The target was a glycosyl transferase from the Klebsiella/Raoultella group.

Target sequence: MHTLITVIIYGKRPIESLTLNKLLELKYDNYQLLLVNNGPELIEPNDSFLESFSIKKNKVLIINYTDNKALSFIYNMVLNDYEKYDRFVFFDDDSDIDDGFFESIDATYNNKVDLQLPLIFDNDNAYYPIIDGVIYSDEKSANEKIGKYNDLFSIGSGLIIYSNLVKKFQQRNMKLFDDNFALYGVDYSFFRRIAILKKKHQEDVNVAISSKINHSLSRTSNEYSSWRHKERLLDIVLTQRYYSKGISISTLILFKLILKEALKLRLKNIYLIISTFIIGCHPRCR

Starting minibinder sequence: MKLSKEEIIEKNRKILEELKEYVRKNGKLFVSYEESYENFLKSTEEDPDDFIPLFLAWFFFPDFDGEFIDEEELDKLFEEFLKFVS

The two are predicted to dock like this:
Amino acid sequence: MHTLITVIIYGKRPIESLTLNKLLELKYDNYQLLLVNNGPELIEPNDSFLESFSIKKNKVLIINYTDNKALSFIYNMVLNDYEKYDRFVFFDDDSDIDDGFFESIDATYNNKVDLQLPLIFDNDNAYYPIIDGVIYSDEKSANEKIGKYNDLFSIGSGLIIYSNLVKKFQQRNMKLFDDNFALYGVDYSFFRRIAILKKKHQEDVNVAISSKINHSLSRTSNEYSSWRHKERLLDIVLTQRYYSKGISISTLILFKLILKEALKLRLKNIYLIISTFIIGCHPRCR
Amino acid sequence: MKLSKEEIIEKNRKILEELKEYVRKNGKLFVSYEESYENFLKSTEEDPDDFIPLFLAWFFFPDFDGEFIDEEELDKLFEEFLKFVS
């Protein structure tokens, strides 16, 4: 089993990443590390933390982007350009990981598994996986349900993607993640595209729920931010453009969004909704 | 059919309390746009005389796809509804 662990880092030095510090501390070492730096500053190959990591573990592969690449581009690039690996594990730069995570993954693996997902908790509250509209907080019950599912959602951190799933997408000329999304909605686009494989192409996609991680979830923040609000609008608009369940429903959802922004006098957001729907991609994907 | 402003407010308060009870029992509310709209249509078919309060509940209460809503957010949405109808 050749495992590639990808850590996506933004606005941090390697020593500041919880994920990288946790990986350095683990007994688990049967992997190649790929560090994808999405900027804004370059990370030098001779960084003292990364040299220490290389001495204790394996040489770190580094990719630097200084232009804040869309996350969809990064995920798809890794899955396409590193085809020699059997297993792809993705982490954000702030994931709390222990040896139990990898022990559980290896214990629940078999050669038919396409995807493994952890249970996702934030401050003792379960948020993922969501299977057919229901949040699961227990590995046993989640694995019983995942044997027959229509809709599945989780997040991008802690995703374990096997090369057999990558090949299923490639055989259909589909990218795993939707290139029209840049940040919010990228992870959900992967799960919506799994649903397309299952429903439209009648592919089996075998999923196992393995392990648990704690993660601070940006989608669950109740704190208003103009930036976060705009990202949520872009996600909804693009989801309605590409993954709509019907033109009537999509039209009503977009109309509702426009009316809510108009009631709050956020006229620039109305322009953003309309222009993004017409253009068909996030501004960072243009 | 004519409902007073007070009747519209009271019907939406009842809907709010049902949603809060769901959140207390299940921890968080997860609502899809399609599910929210289908619930609105079904409720309107069952109680056609309540179209206005049901439409306002659908409009103001949570239906962002993939959003997790708690009681505090439900209260904020109801305050927005009250400002609108005032």
């Amino acid at each position: 089993m050749h495992t590639l662990i990808t850590v996506i880092i933004y606005g941090k030095r390697p020593i500041e990443s919880l994920t990288l510090n946790k990986l350095l501390e683990l007994k688990y070492d049967n992997y190649q590390l790929l560090l994808v730096n999405n900027g804004p500053e370059l990370i030098e190959p001779n960084d003292s933390f990364l040299e220490s990591f290389s001495i204790k573990k394996n040489k770190v592969l580094i990719i630097n982007y200084t232009d804040n690449k869309a996350l969809s581009f990064i995920y798809n690039m890794v899955l396409n350009d590193y085809e020699k690996y059997d297993r792809f594990v993705f982490f954000d730069d702030d994931s709390d990981i222990d040896d139990g995570f990898f022990e559980s993954i290896d214990a629940t693996y078999n050669n038919k598994v396409d995807l493994q997902l952890p249970l996702i908790f934030d401050n003792d509250n379960a948020y993922y996986p969501i299977i057919d509209g229901v949040i699961y907080s227990d590995e046993k019950s989640a694995n019983e349900k995942i044997g027959k599912y229509n809709d599945l959602f989780s997040i991008g951190s802690g995703l374990i993607i096997y090369s057999n799933l990558v090949k299923k997408f490639q055989q259909r000329n589909m990218k795993l993640f939707d290139d029209n999304f840049a940040l919010y909605g990228v992870d959900y686009s992967f799960f919506r595209r799994i649903a397309i494989l299952k429903k439209k192409h009648q592919e089996d996609v075998n999923v196992a729920i393995s392990s648990k991680i704690n993660h601070s979830l940006s989608r669950t923040s109740n704190e208003y931010s103009s930036w976060r609000h705009k990202e949520r609008l872009l996600d909804i608009v693009l989801t309605q453009r590409y993954y709509s369940k019907g033109i009537s429903i999509s039209t009503l959802i977009l109309f509702k969004l426009i009316l809510k922004e108009a009631l709050k006098l956020r006229l620039k957001n109305i322009y953003l909704i309309i222009s993004t729907f017409i253009i068909g991609c996030h501004p960072r994907c243009r | 059919m004519k409902l007073s402003k007070e009747e519209i407010i009271e019907k939406n308060r009842k809907i709010l309390e049902e949603l809060k009870e769901y959140v207390r029992k299940n921890g968080k509310l997860f609502v899809s746009y399609e599910e929210s709209y289908e619930n609105f249509l079904k409720s309107t078919e069952e109680d056609p005389d309540d179209f206005i309060p049901l439409f306002l509940a659908w409009f103001f209460f949570p239906d962002f796809d993939g959003e997790f809503i708690d009681e505090e957010e439900l209260d904020k949405l109801f305050e927005e509804f009250l400002k609108f109808v005032s």

Each effect was judged from a predicted interface, so structures and outcomes alike were computed rather than measured.

## Variant 1: position 37

Phenylalanine in place of the binder's Tyr37 reduced predicted binding. From helix 2, the tyrosine had rested against target Ile249 and Leu252. The swap removed only a hydroxyl group, yet the binder could no longer be placed reliably, a result those nonpolar contacts did not explain. Tyrosine was retained.

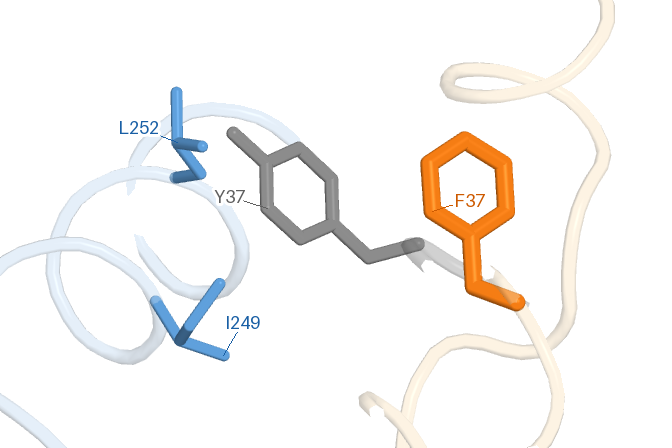
Phenylalanine (new, orange) in place of Tyr37 (old, gray), with target Ile249 and Leu252 in blue. The close-ups each come from a single predicted structure, whose polar contacts are dashed; the text counts only contacts that most of the models share.

## Variant 2: position 53

Alanine in place of the binder's Pro53 was likely a large setback, and was discarded. This helix 3 proline had made no lasting contact with the target, and the variant had no dependable binding position. Because proline restricts the backbone, it may have helped shape the binder itself.

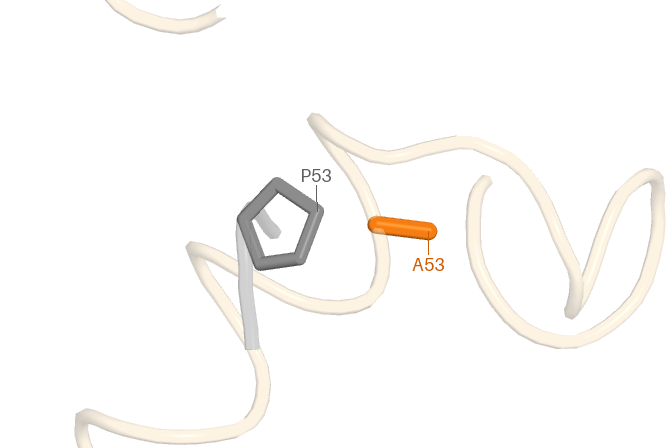
Alanine in place of Pro53, overlaid on the earlier pose, with no target residue near enough to draw.

## Variant 3: position 28

Binding was modelled for valine in place of the binder's Lys28, which hurt it badly. The loop lysine had lain against target Tyr127. Short, branched valine may have been unable to reproduce that contact, although the variant's placement was too uncertain to tell. Lysine stayed.

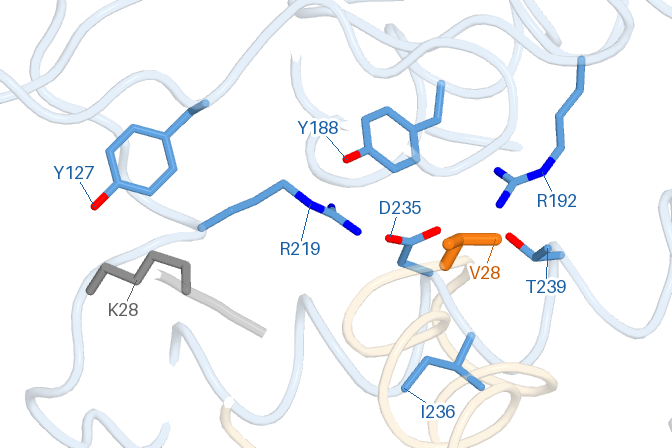
Valine in place of Lys28, overlaid on the earlier pose, with target residues including Tyr127, Tyr188 and Arg192.

## Variant 4: position 80

With methionine in place of Glu80, the binder was likely looser than the best design so far, which remained the starting sequence. The glutamate, in helix 4, had formed a salt bridge with target Lys264. The variant yielded no trustworthy arrangement of the complex, leaving the cause of the decline open.

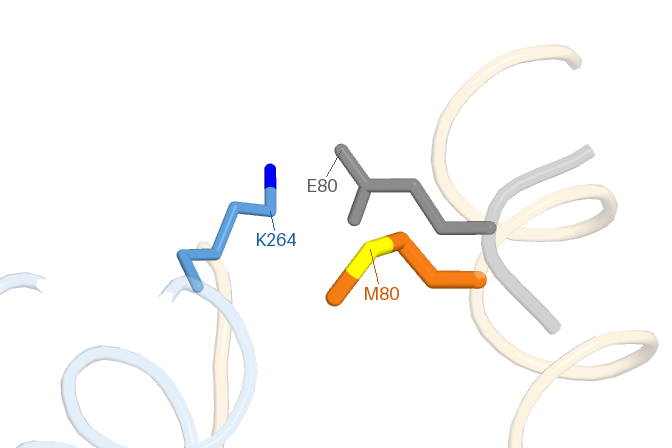
Methionine in place of Glu80, overlaid on the earlier pose, with target Lys264.

## Variant 5: positions 37 and 80

When the binder took on serine in place of Tyr37 and aspartate in place of Glu80, its predicted engagement with the target was enhanced. Ser37 only grazed target Ile249, Leu252 and Ile253, and Asp80 gave up the salt bridge. However, binder Glu38 now met target Ile249, while binder Phe40 and Leu41 settled against target Leu252.

A smaller residue at position 37 may have let helix 2 fit this hydrophobic patch better, but neither swap could be credited alone. Both were carried forward in the best design so far.

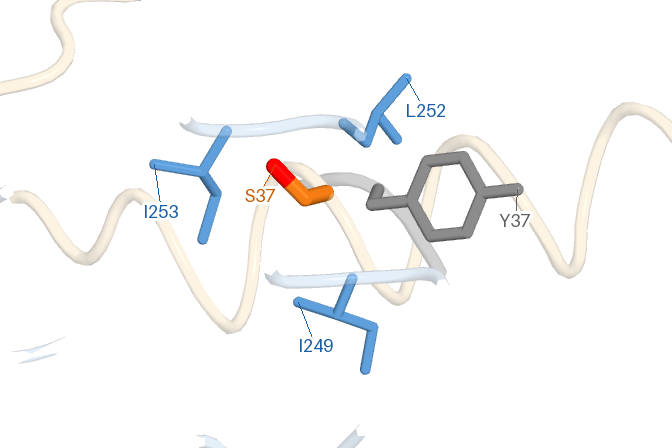
Serine in place of Tyr37, with target Ile249, Leu252 and Ile253.

## Variant 6: position 37

Predicted binding deteriorated sharply with phenylalanine in place of the binder's Ser37. Serine had only brushed the patch around target Leu252, and the variant had no convincing position on the target. The ring suited that surface chemically, but its bulk probably obstructed the neighbouring helix 2 contacts. Serine was kept.

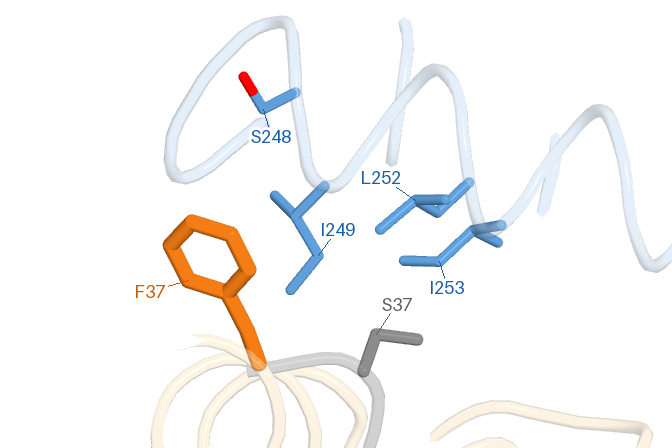
Phenylalanine in place of Ser37, with target Ser248, Ile249, Leu252 and Ile253.

## Variant 7: position 66

Serine in place of the binder's Gly66 greatly reduced computed binding and was dropped. The glycine, in strand 2, had lightly touched target Tyr128 and Tyr188, whereas the variant could not be positioned with confidence. The site may have lacked room for a side chain, or needed backbone angles that favor glycine.

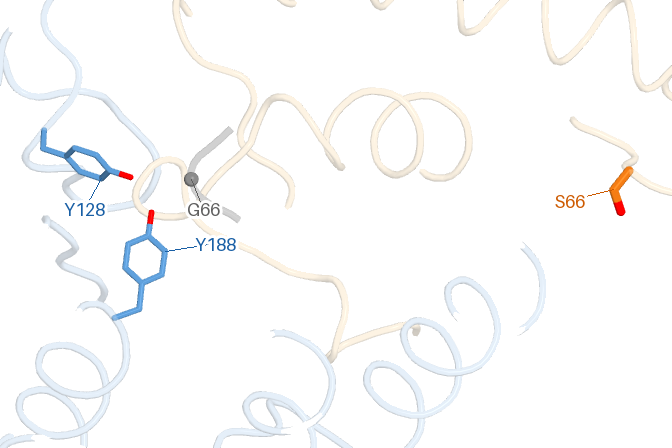
Serine in place of Gly66, overlaid on the earlier pose, with target Tyr128 and Tyr188.

## Variant 8: position 37

Lysine in place of the binder's Ser37 was likely a severe setback, and serine again stayed. No reliable complex emerged. A long, charged side chain presumably fitted poorly where serine had skimmed the target's nonpolar Ile249, Leu252 and Ile253. Together with the phenylalanine result, this suggested a limit on size.

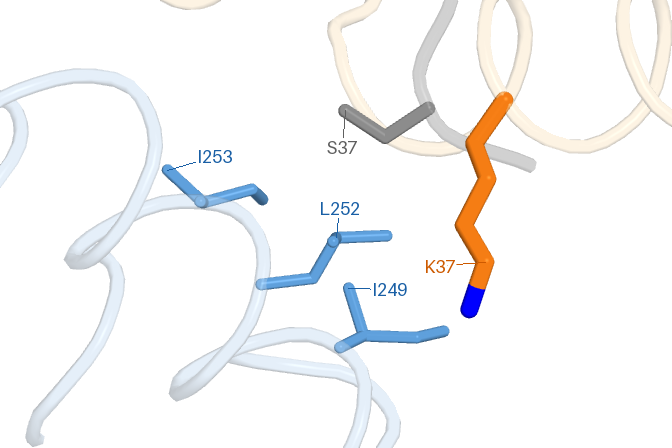
Lysine in place of Ser37, with target Ile249, Leu252 and Ile253.

## Variant 9: positions 28 and 61

Binding was modelled for tyrosine in place of Lys28 and glutamine in place of Phe61, two binder loop swaps that together hurt it. Lys28 had hydrogen bonded to the backbone of target Ala126 and leaned on Tyr127 and Ile135; its replacement held no stable contact.

Gln61 made backbone hydrogen bonds with target Lys256 and Lys260, where phenylalanine had scarcely reached Lys256. These gains apparently did not offset the losses, though the two effects were not separated. Neither swap was kept.

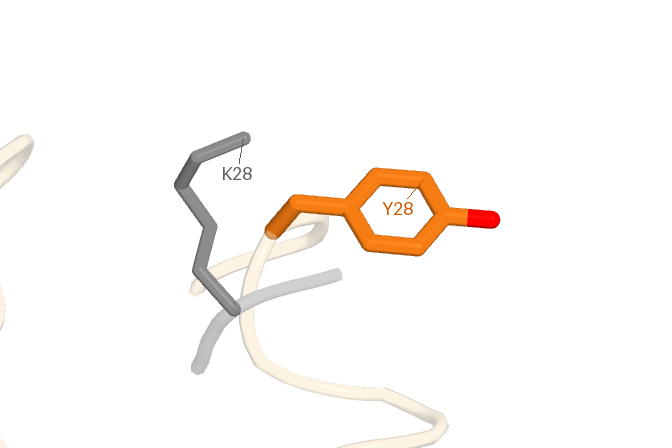
Tyrosine in place of Lys28, with the old binder overlaid on the new pose and no target residue near enough to draw.

## Variant 10: positions 59 and 68

With isoleucine in place of Phe59 and tryptophan in place of Phe68, the binder was likely looser than the best design so far. In helix 3, Phe59 had covered target Leu259, Lys260 and Leu263, with a backbone hydrogen bond to Lys260; isoleucine reached Lys256 and Leu259. In strand 2, Phe68 had nestled among target Tyr127, Tyr128, Ile130 and Ile135; tryptophan met Tyr127 and Arg219.

Elsewhere, binder Trp58 gained target Phe255 and binder Phe84 gained target Leu263, while binder Phe40 lost target Leu252. One or both original rings probably fitted better than their replacements, and both were retained.

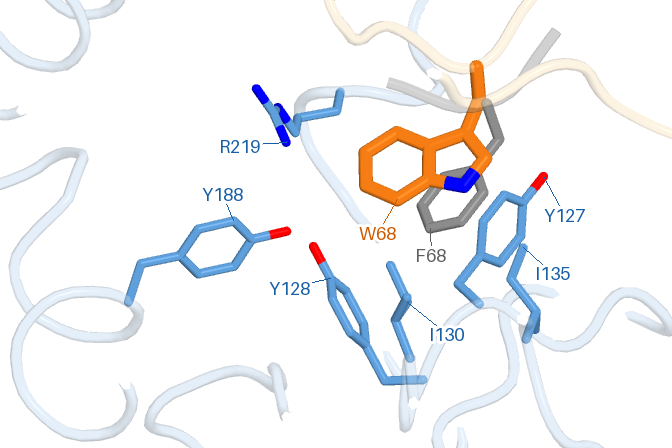
Tryptophan in place of Phe68, with target residues including Tyr127, Tyr128, Ile130, Ile135 and Arg219.

## Variant 11: position 58

When the binder took on isoleucine in place of Trp58, its expected engagement was severely impaired. The helix 3 tryptophan had pressed against target Leu252 and Lys256, with a backbone hydrogen bond to the latter. Isoleucine made no persistent contact, and neighbouring Phe59 lost its hold on target Leu259 and Lys260.

New contacts from binder Phe30 to target Ile135 and from binder Ser37 to target Ile253 did not compensate. Tryptophan, whose broad ring appeared to anchor this helix, stayed.

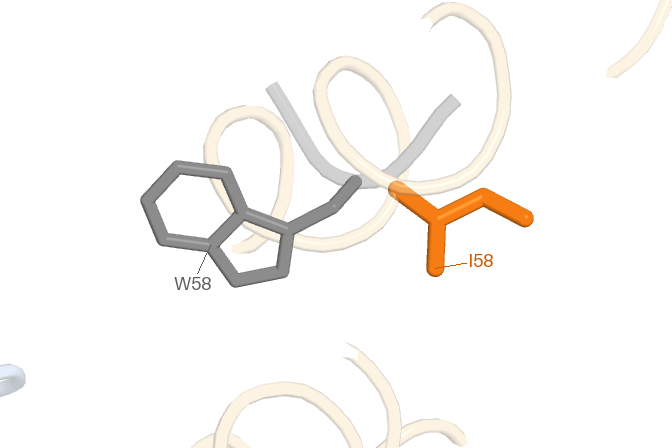
Isoleucine in place of Trp58, with the old binder overlaid on the new pose and no target residue near enough to draw.

## Variant 12: position 33

Predicted binding improved with asparagine in place of the binder's Tyr33. This helix 2 position kept its contact with target Ile253 but lost Ile236, so the contacts alone did not explain the gain. A compact, neutral side chain may simply have been easier to accommodate. The swap joined the best design so far.

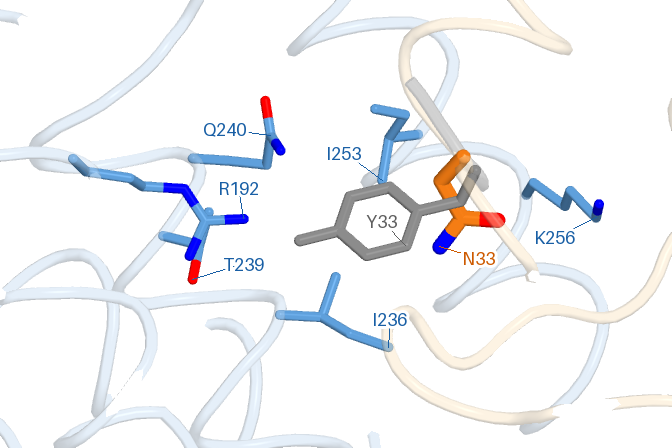
Asparagine in place of Tyr33, with target residues including Ile236, Gln240, Ile253 and Lys256.

## Variant 13: positions 33 and 37

Glutamate in place of the binder's Asn33, together with tyrosine in place of Ser37, greatly reduced predicted binding. Glu33 still met target Ile253 and added a salt bridge to Lys256. Tyr37 reached target Leu252 as well as Ile249, which serine had by then been contacting.

However, the binder shifted, and its Phe30, Glu38 and Phe40 lost target Tyr188, Ile249 and Leu252, respectively. Local gains seemed to come at the expense of the wider fit, although neither swap could be blamed alone. Both were discarded.

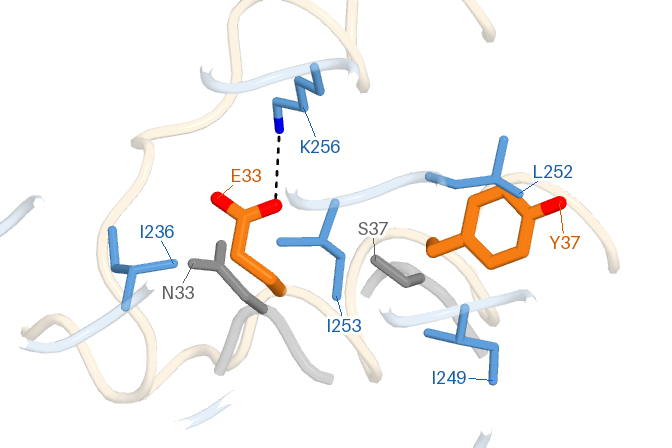
Glutamate in place of Asn33 and tyrosine in place of Ser37, with target Ile236, Ile249, Leu252, Ile253 and Lys256.

## Variant 14: position 30

Tryptophan in place of the binder's Phe30 was likely an improvement, and was adopted. From strand 1, phenylalanine had contacted target Ile130 and Tyr188. Tryptophan preserved those contacts, extended to Gly133 and Phe153, and hydrogen bonded to Tyr188. Its larger ring, which carries an NH donor, probably complemented this aromatic surface more fully.

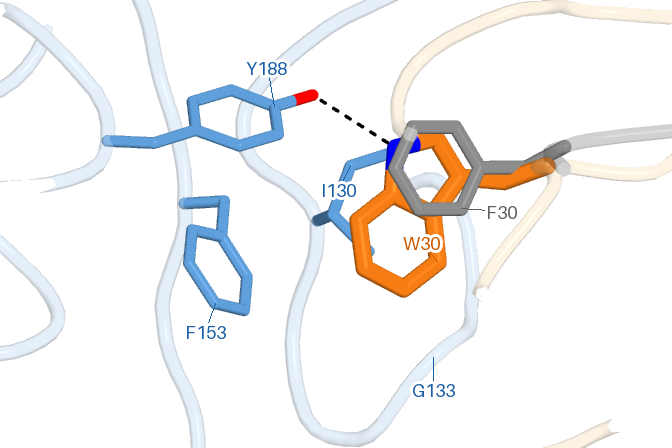
Tryptophan in place of Phe30, with target Ile130, Gly133, Phe153 and Tyr188.

## The design and its interface

The best design overall carried Trp30, Asn33, Ser37 and Asp80. It was predicted to bind far better than the starting design, and its interface was modelled with confidence.

Final sequence: MKLSKEEIIEKNRKILEELKEYVRKNGKLWVSNEESSENFLKSTEEDPDDFIPLFLAWFFFPDFDGEFIDEEELDKLFEDFLKFVS

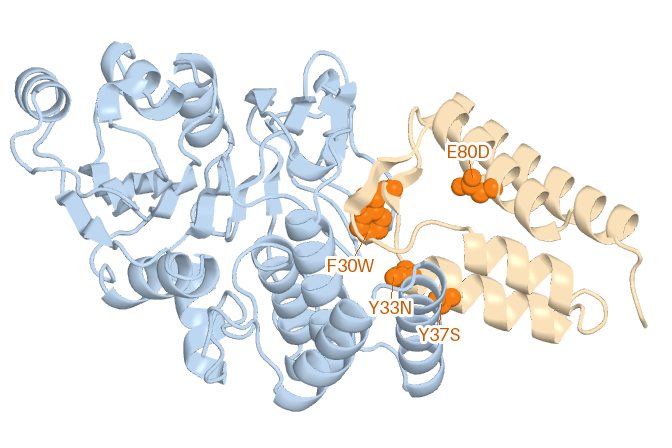
The whole final complex, with the target pale blue, the binder pale orange and side chains that differ from the start as orange spheres.

The predictions favored aromatic binder residues on two target surfaces. Trp30 and Phe68 covered the region around target Tyr127, Ile130 and Tyr188, supported by binder Lys28. Trp58 and Phe59 lay along the target helix from Leu252 to Leu263, joined by binder Phe40 and Leu41. Binder Phe64 added packing around target Ile236, while the acidic Asp63, Asp65 and Glu67 paired with target lysines and arginines, though these were never varied.

Elsewhere in the binder, the predictions favored compact residues: asparagine at 33, serine at 37, proline at 53 and glycine at 66. They argued against bulk at 37, shrinking Trp58, replacing Lys28, and accepting a new salt bridge or hydrogen bond at the cost of the surrounding packing.